Nanobody substitutions against a DUF5333 protein

The target was a DUF5333 domain-containing protein from Lichenibacterium ramalinae, possibly just one domain of it. Its binding site was a mostly helical surface with many nonpolar side chains, bordered by loops. No measured binding data are involved here, as every structure and outcome was computed.

Target sequence: MAALSASQARAAEPELSIDAKRMLSYGALAVMTGICKPDLTTRQTAEIQKGLQTSAEAQHDLTQAQFTDLMKAVGTQVGQNKDQTCAALTPAFIDTSLKSAADGN

Starting nanobody (VHH): EVQLVESGGGLVQPGGSLRLSCTASGMDIIPNTMGWYRQAPGNQRELAATISSRGSTNYADSVKGRFTISRDKNTVYLQMNSLKPEDTAVYYCHLEIHIGGIPGLNYWGQGTQVTVSS

Predicted starting complex, target first:
Amino acid sequence: MAALSASQARAAEPELSIDAKRMLSYGALAVMTGICKPDLTTRQTAEIQKGLQTSAEAQHDLTQAQFTDLMKAVGTQVGQNKDQTCAALTPAFIDTSLKSAADGN
Amino acid sequence: EVQLVESGGGLVQPGGSLRLSCTASGMDIIPNTMGWYRQAPGNQRELAATISSRGSTNYADSVKGRFTISRDKNTVYLQMNSLKPEDTAVYYCHLEIHIGGIPGLNYWGQGTQVTVSS
Repeated sequence: MAALSASQARAAEPELSIDAKRMLSYGALAVMTGICKPDLTTRQTAEIQKGLQTSAEAQHDLTQAQFTDLMKAVGTQVGQNKDQTCAALTPAFIDTSLKSAADGN
Repeated sequence: EVQLVESGGGLVQPGGSLRLSCTASGMDIIPNTMGWYRQAPGNQRELAATISSRGSTNYADSVKGRFTISRDKNTVYLQMNSLKPEDTAVYYCHLEIHIGGIPGLNYWGQGTQVTVSS
């Protein structure tokens, strides 16, 4: 009987919608590529831009201010680890990240 | 800006109890994991307990049965019972914000001292 302790936690917050997750993923990728400036193909550039636009239009979980603050945090973390982060931002990693972003993962 | 505010540390005798709390502000509706890590002098920082925004908990073996982690939205609590001198450490609140497809964002509190001494 666990009722005497406050140890049993319910989920503290509802999960973000898939479109909000997509927006965060595309936004983070846009920030990372903007800082690291890898050689993106036209397809990769278009996927990031269109993915961000469509997900932002479809989601209602995050305000503009919340999104902007999260993207600032991403930029700060990338900047603090720039050499390592940018070295990891290979063409294969970018394509994997785009697929993951599209799925809301 | 994300901020972590910790409280509840102090000096207690062996066998005593303390309750730590930590409130995260700034980013409250995004999937995350909060918890407590601790660092004794001369040691590496180690996990004590974590709890995800969905309520999933994880404990270090050394504290199981004595420590209980819980959360109410963005406030996490660590109930520490049956405290031992070996629990003496600085306890750090930790927040990891999960952003899909990239490494998580990590934030640390300033730490609160817990001292278990007769």

Numbering is sequential along each chain rather than by an antibody scheme, and substitutions always refer to the binder. Each trial was built on, and compared with, the parent sequence, meaning the best design up to that point.

At the start, binder M27, I30 and P31 in CDR1 covered a patch formed by target L16, L62 and L70. In CDR2, S53 made backbone hydrogen bonds with target A12 and E13. In CDR3, I99 met target L24, I102 met target A28, M32 and V74, and L105 met target A73, V74 and Q77.

Trial 1. With I51V+I97L, the binder was expected to bind about as tightly as before. Position 51 in CDR2 made no lasting contact with either side chain, and position 97 in CDR3 only grazed target L70 both times. Binder I29 picked up contact with target L16, but these conservative swaps probably lay too far toward the margin to matter.

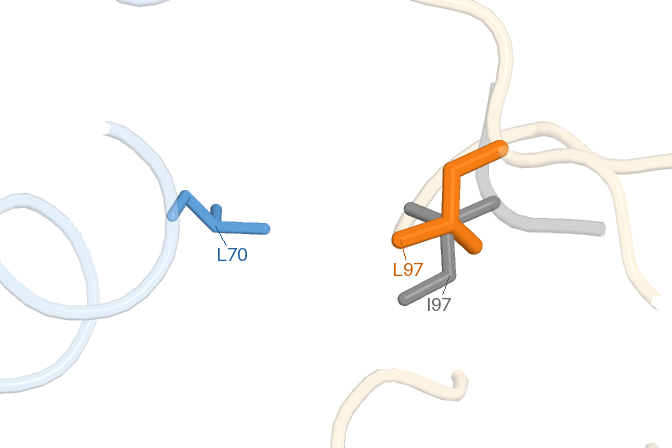
I97L beside target L70, with the old side chain gray, the new one orange and target residues blue. Throughout, dashed lines are the polar contacts of just the one model drawn; the text counts only contacts that most of the models share.

Trial 2. G101K+I102F gave tighter computed binding. Binder G101 had offered only a backbone hydrogen bond to target N105, whereas the lysine lay along target F93, S97 and S100. At 102, phenylalanine kept target M32 and V74, gave up A28 and reached Q77 and V78. Both larger CDR3 side chains plausibly buried more of the helical surface, though their shares could not be separated. This became the parent sequence.

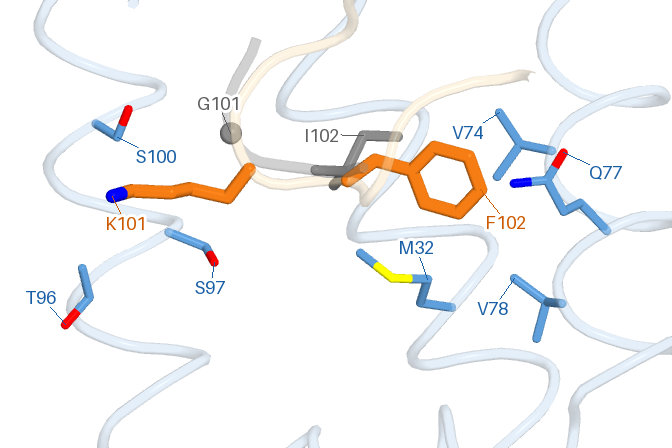
I102F and G101K with target M32, V74, Q77, V78, S97 and S100.

Trial 3. D28E+I29K+F102Q was predicted to be level with the parent sequence, which was kept. In a somewhat different pose, binder Q102 touched target A28 and M32 but lost V74, Q77 and V78, and D106 lacked the backbone hydrogen bond that N106 had made to target Q77. In CDR1, E28 brushed the target while K29 rested against target L16 and hydrogen bonded to its backbone. The CDR1 gains may have offset the CDR3 losses.

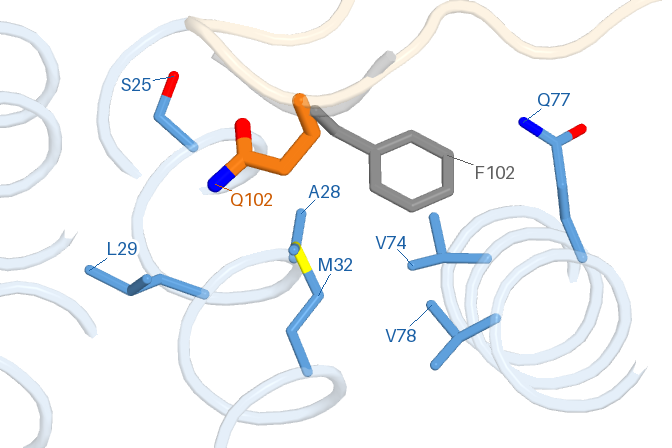
F102Q with target A28, M32, V74, Q77 and V78.

Trial 4. Predicted affinity for the F102W+L105I variant went down. The tryptophan kept target M32 and V78 and reached T85, but let go of V74 and Q77. Binder I105 held target A73 and V74 and also lost Q77. A new backbone hydrogen bond from binder E1 to target D69 did not compensate, suggesting that shape mattered along this helix as well as greasiness.

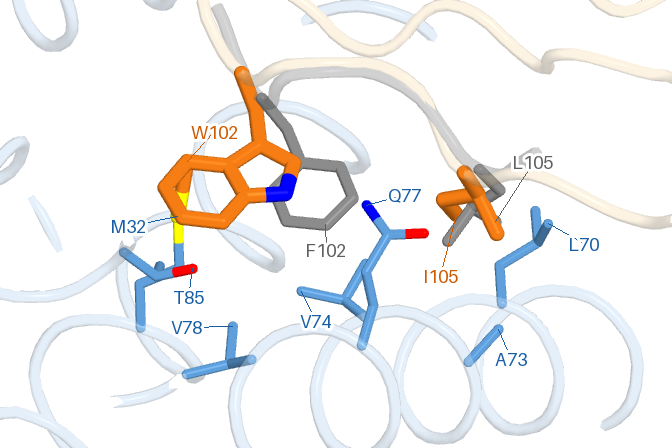
F102W and L105I with target M32, A73, V74, Q77, V78 and T85.

Trial 5. In the predictions, the S53D+R54G variant performed on par with the parent sequence and did not replace it. Binder S53 had rested on target P14, and R54 had formed a salt bridge with target E13. The binder settled differently, with both new residues only skimming E13. That salt bridge seemed dispensable, as exposed ones often are because water competes for the charges.

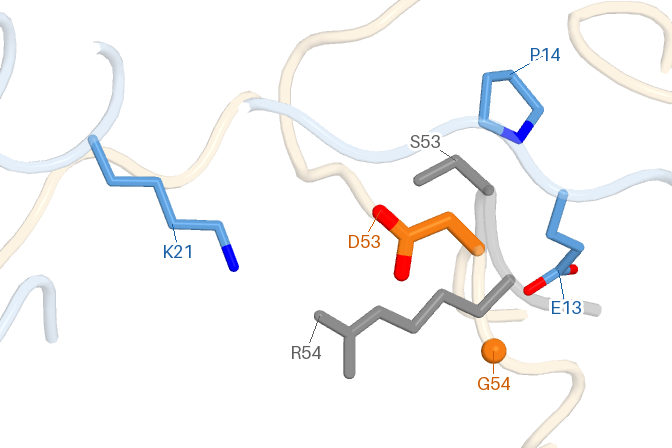
R54G and S53D near target E13, P14 and K21.

Trial 6. R54K+Y107R was expected to leave binding much as it was. The lysine traded the salt bridge with target E13 for one with target E15, while position 107 stayed in only faint contact with target A73. Binder I30 also met target L62. Exchanging one acidic partner for another apparently made little difference, and the parent sequence stayed.

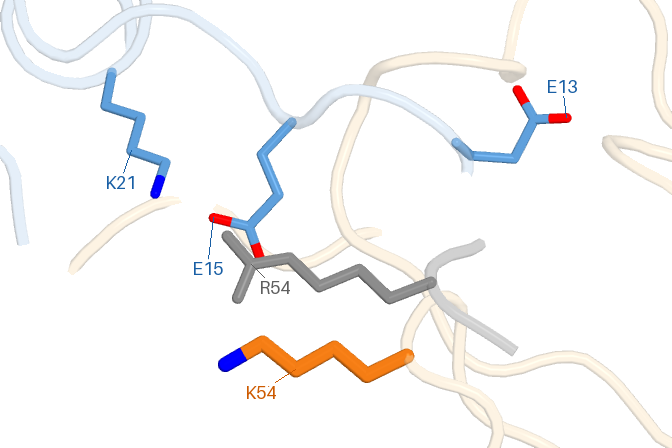
R54K near target E13, E15 and K21.

Trial 7. With R54G+G100A, the binder was expected to bind less tightly. The alanine's methyl group sat against target S25, which glycine had only brushed. However, the salt bridge to target E13 went, as did binder S53's contact with target P14 and binder N106's backbone hydrogen bond to target Q77. Since R54G had been tolerated in trial 5, the combined losses were a likelier cause than the salt bridge alone.

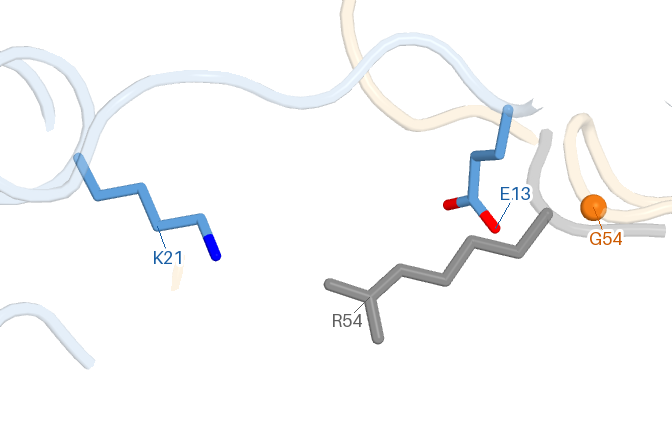
R54G near target E13 and K21.

Trial 8. D28W+I30D+R54S+L105I gave weaker computed binding. Binder W28 found new contacts with target L62, Q66 and L70, but D30 abandoned target L16 and L70, as one might expect of a charge facing leucines. Binder S54 made no lasting contact, and I105 again missed target Q77. The binder also moved, pulling its P31 off target L16 and its S53 off target P14, so no single substitution could be blamed.

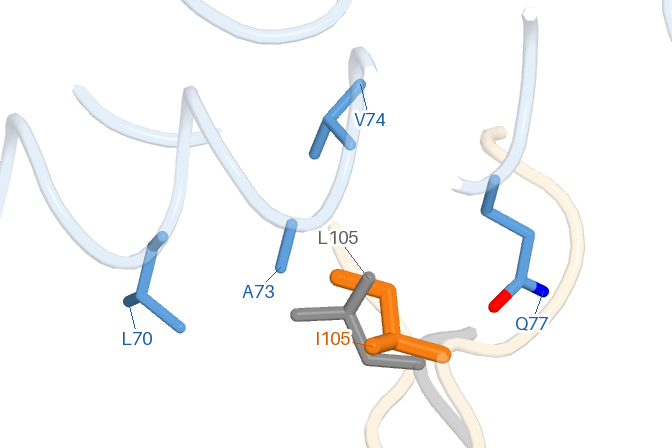
L105I with target L70, A73, V74 and Q77.

Trial 9. I29M+G104A+L105Y was predicted to fall far behind the parent sequence. No reliable binding mode emerged, so there were no new contacts to read. In the parent, binder I29 had been peripheral, G104 had hydrogen bonded through its backbone to target Q77, and L105 had fitted against target A73, V74 and Q77. Extra bulk at two adjacent CDR3 positions may have crowded that helix.

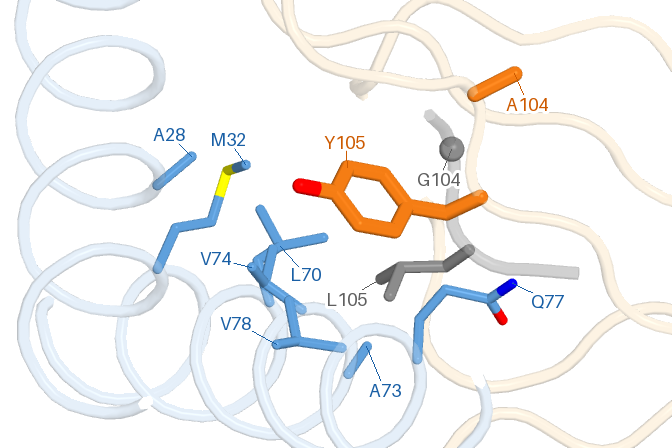
L105Y and G104A with target L70, A73, V74 and Q77.

Trial 10. Predicted affinity for the D28N+I29L+R54K+I99F variant dropped. Binder F99 added target A28 and V74 to the existing L24 contact, K54 paired with target E15, and N28 and L29 contributed little contact. The binder shifted, however, and its S53, K101 and F102 lost target P14, S97 and Q77, respectively. The larger ring may have gained its contacts at its neighbors' expense.

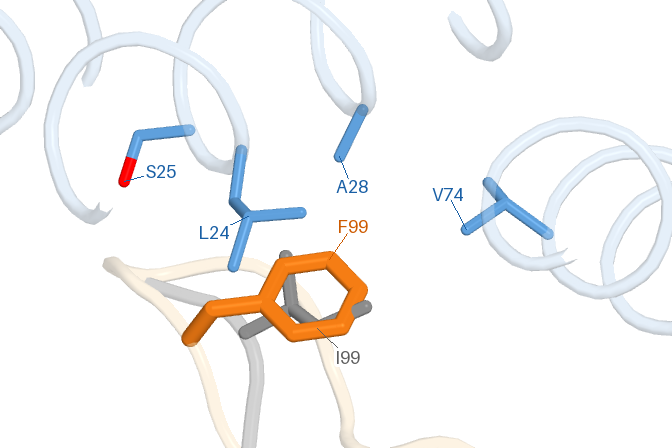
I99F with target L24, S25, A28 and V74.

Trial 11. The D28L+G104W variant was modelled as a poorer binder than the parent sequence. Binder L28 just reached target P14, and W104 exchanged glycine's backbone hydrogen bond to target Q77 for a glancing contact. Binder K101 also left target F93 and S97, and F102 left target V74. Glycine allows backbone angles that other residues resist, so replacing it may have distorted CDR3.

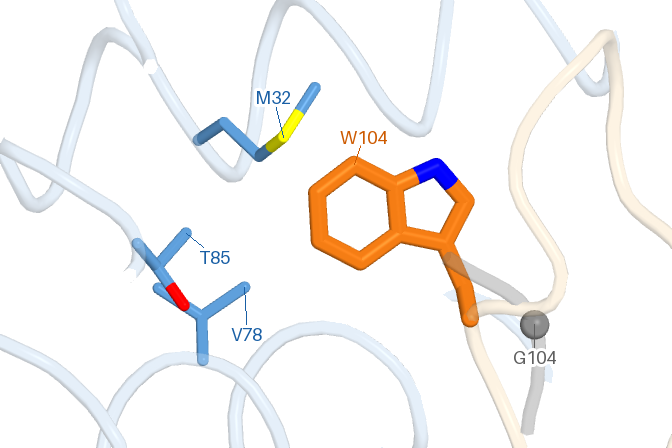
G104W with target M32, V78 and T85.

Trial 12. I30S+P31L+S53R was expected to weaken binding. Binder L31 kept proline's contact with target L16, but the small, polar S30 no longer covered target L16 and L70, and R53 traded target P14 for faint contacts with A11 to E13. As the binder moved, its I97 reached target L70 and the backbone hydrogen bond to target Q77 passed from N106 to P103. Together with trial 8, this suggested that position 30 needed a nonpolar side chain.

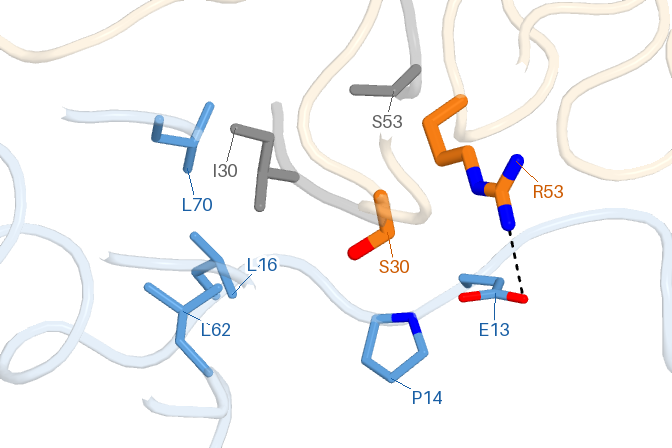
S53R and I30S with target E13, P14, L16, L62 and L70.

Trial 13. With R54H+I99Y+G100Y, the binder was expected to bind far less tightly, and the complex could not be modelled with any certainty. In the parent, binder R54 had paired with target E13, I99 had rested on target L24, and G100 had lain close to target S25. Two adjacent tyrosines may have been too much for that space, but there were no contacts to confirm it.

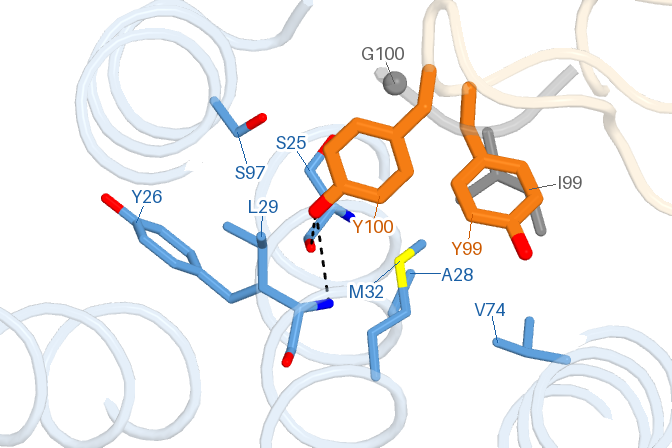
I99Y and G100Y with target S25, Y26, A28, L29, M32 and V74.

Trial 14. D28N+I29V+R54G+P103K gave tighter computed binding. Binder K103 reached target A28, where proline had made no lasting contact. N28 lightly touched target Q66, D69 and L70, V29 sat clear, and G54 gave up the salt bridge. In the adjusted pose, binder I99 gained target V74, F102 gained target S25, and K101 swapped target F93 and S97 for a backbone hydrogen bond with target N105. Removing the rigid proline may have let CDR3 reseat, though it was not tested alone. All four substitutions entered the parent sequence.

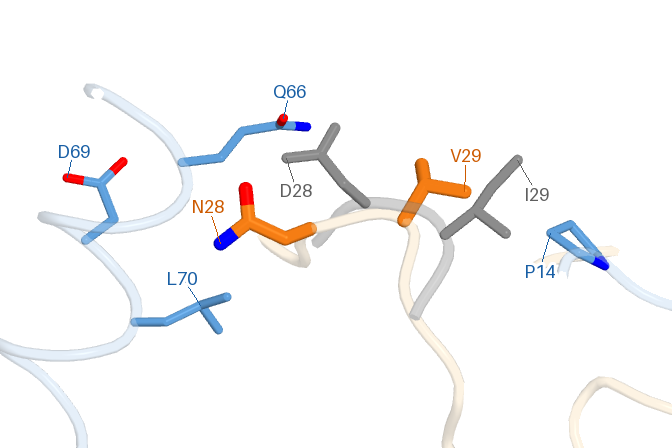
I29V and D28N with target P14, Q66, D69 and L70.

Trial 15. N28H+L105E was predicted to be a large step back from the parent sequence, with no dependable placement on the target. Binder N28 had made only light contacts, whereas L105 had covered target A73, V74 and Q77. Burying a carboxylate against that largely nonpolar spot would be costly, making the glutamate the likelier culprit.

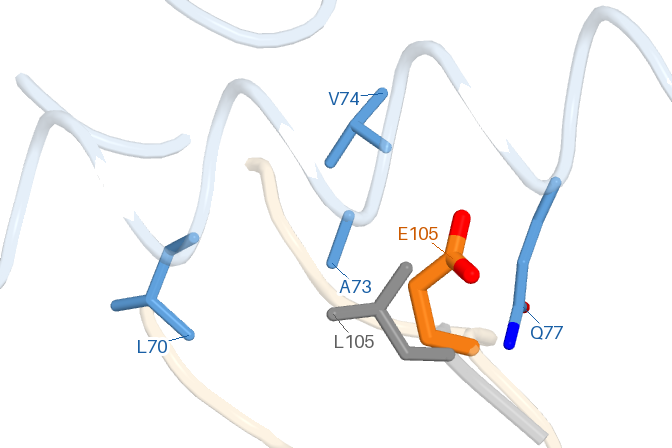
L105E laid onto the parent's pose, with target L70, A73, V74 and Q77.

Trial 16. Predicted affinity for the I30L+P31D+I99H+L105I variant fell sharply, and again the binding mode was unresolved. All four binder positions had made nonpolar contacts: I30 and P31 with target L16, I99 with target L24, L70 and V74, and L105 with target A73 and V74. Aspartate and histidine probably suited these surfaces poorly, although the two subtler swaps could also have contributed.

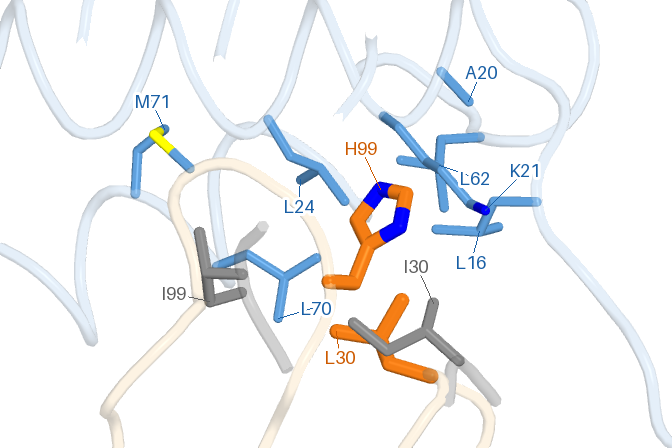
I99H and I30L laid onto the parent's pose, with target L16, L24, L62 and L70.

Trial 17. The M27L+I30V+G100A variant outperformed the parent sequence in the predictions and replaced it. Position 27 made no lasting contact either way, and V30 traded isoleucine's firmer hold on target L16 and L70 for light contacts with L16, L24, L62 and L70. Binder A100 sat against target S25, and K103 gained target M32. These modest changes did not clearly explain the gain, and given trial 7, any benefit of G100A presumably depended on its context.

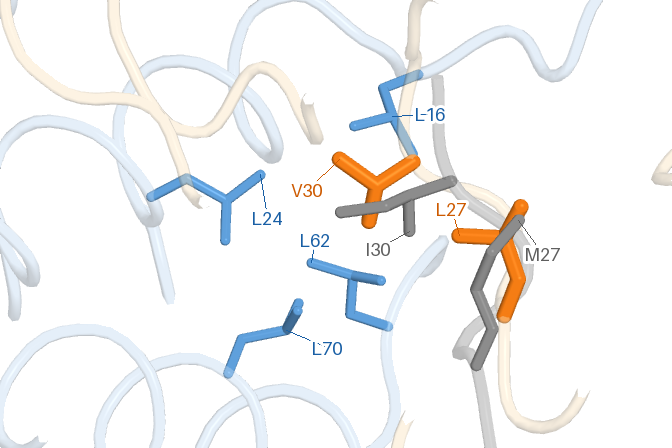
I30V and M27L with target L16, L24, L62 and L70.

Trial 18. S53N+K103Y was expected to improve binding. Binder N53 contacted target E13 as well as P14. The tyrosine kept lysine's contacts with target M32 and V74, exchanged A28 for V78, and hydrogen bonded to target Q77. A ring with a polar tip plausibly suited this nonpolar patch edged by glutamine. Binder V29 and V30 also settled onto target L16 and L24, respectively, and G104 formed a backbone hydrogen bond to target Q77. Both substitutions were carried forward.

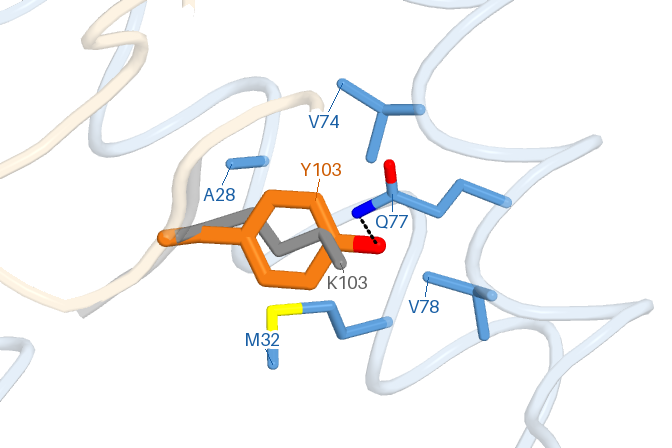
K103Y with target A28, M32, V74, Q77 and V78.

Trial 19. With Y103V+Y107T, the binder was expected to bind less tightly. The valine retained only target M32, losing V74, V78 and the hydrogen bond to Q77. Binder Y107 had merely grazed target A73 and T107 made no lasting contact, so the shorter reach at 103 was the more probable cause.

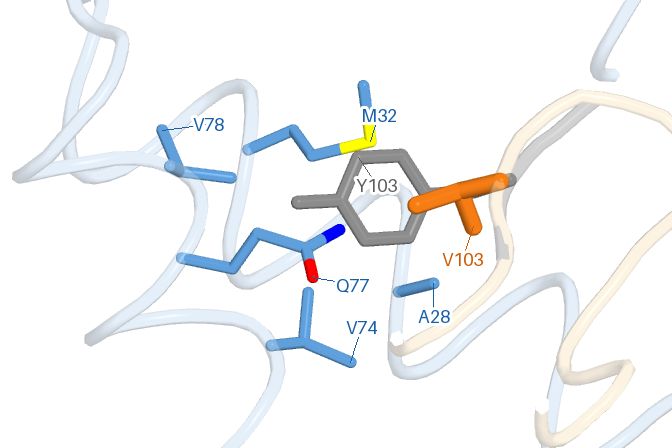
Y103V with target A28, M32, V74, Q77 and V78.

The best design was the one from trial 18, predicted to bind far better than the start and with a confidently modelled interface. It carried M27L+D28N+I29V+I30V+S53N+R54G+G100A+G101K+I102F+P103Y.

Final sequence: EVQLVESGGGLVQPGGSLRLSCTASGLNVVPNTMGWYRQAPGNQRELAATISNGGSTNYADSVKGRFTISRDKNTVYLQMNSLKPEDTAVYYCHLEIHIAKFYGLNYWGQGTQVTVSS

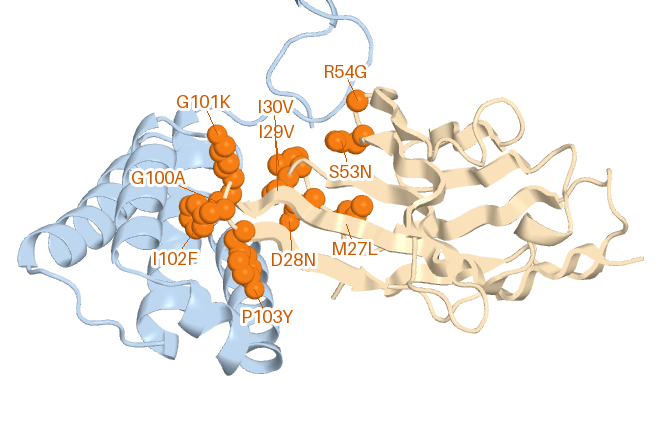
The final complex, with the target pale blue, the binder pale orange and side chains that differ from the start as orange spheres.

Overall, the predictions favored an interface carried by binder positions 99 to 106 in CDR3, although no substitution was tested alone. They favored isoleucine at 99 against target L24, L70 and V74, a small residue at 100 beside target S25, and lysine at 101 against target N105. Phenylalanine at 102 ended up among target S25, A28, L29, M32, F93 and S97, while tyrosine at 103 covered target M32, V74 and V78. Target Q77 took hydrogen bonds from that tyrosine and through the backbone at binder G104 and N106, with binder L105 lying on target A73, V74 and Q77.

Outside CDR3, the models favored compact nonpolar residues at 29 to 31 over target L16 and L24, and asparagine at 53 against target E13 and P14, with no need for a salt bridge from 54. The changes to avoid, going by the variants predicted to bind worse, were polar or charged residues at 30, rings at 99 and 100, tryptophan at 102, a short side chain at 103, and replacement of G104 or L105.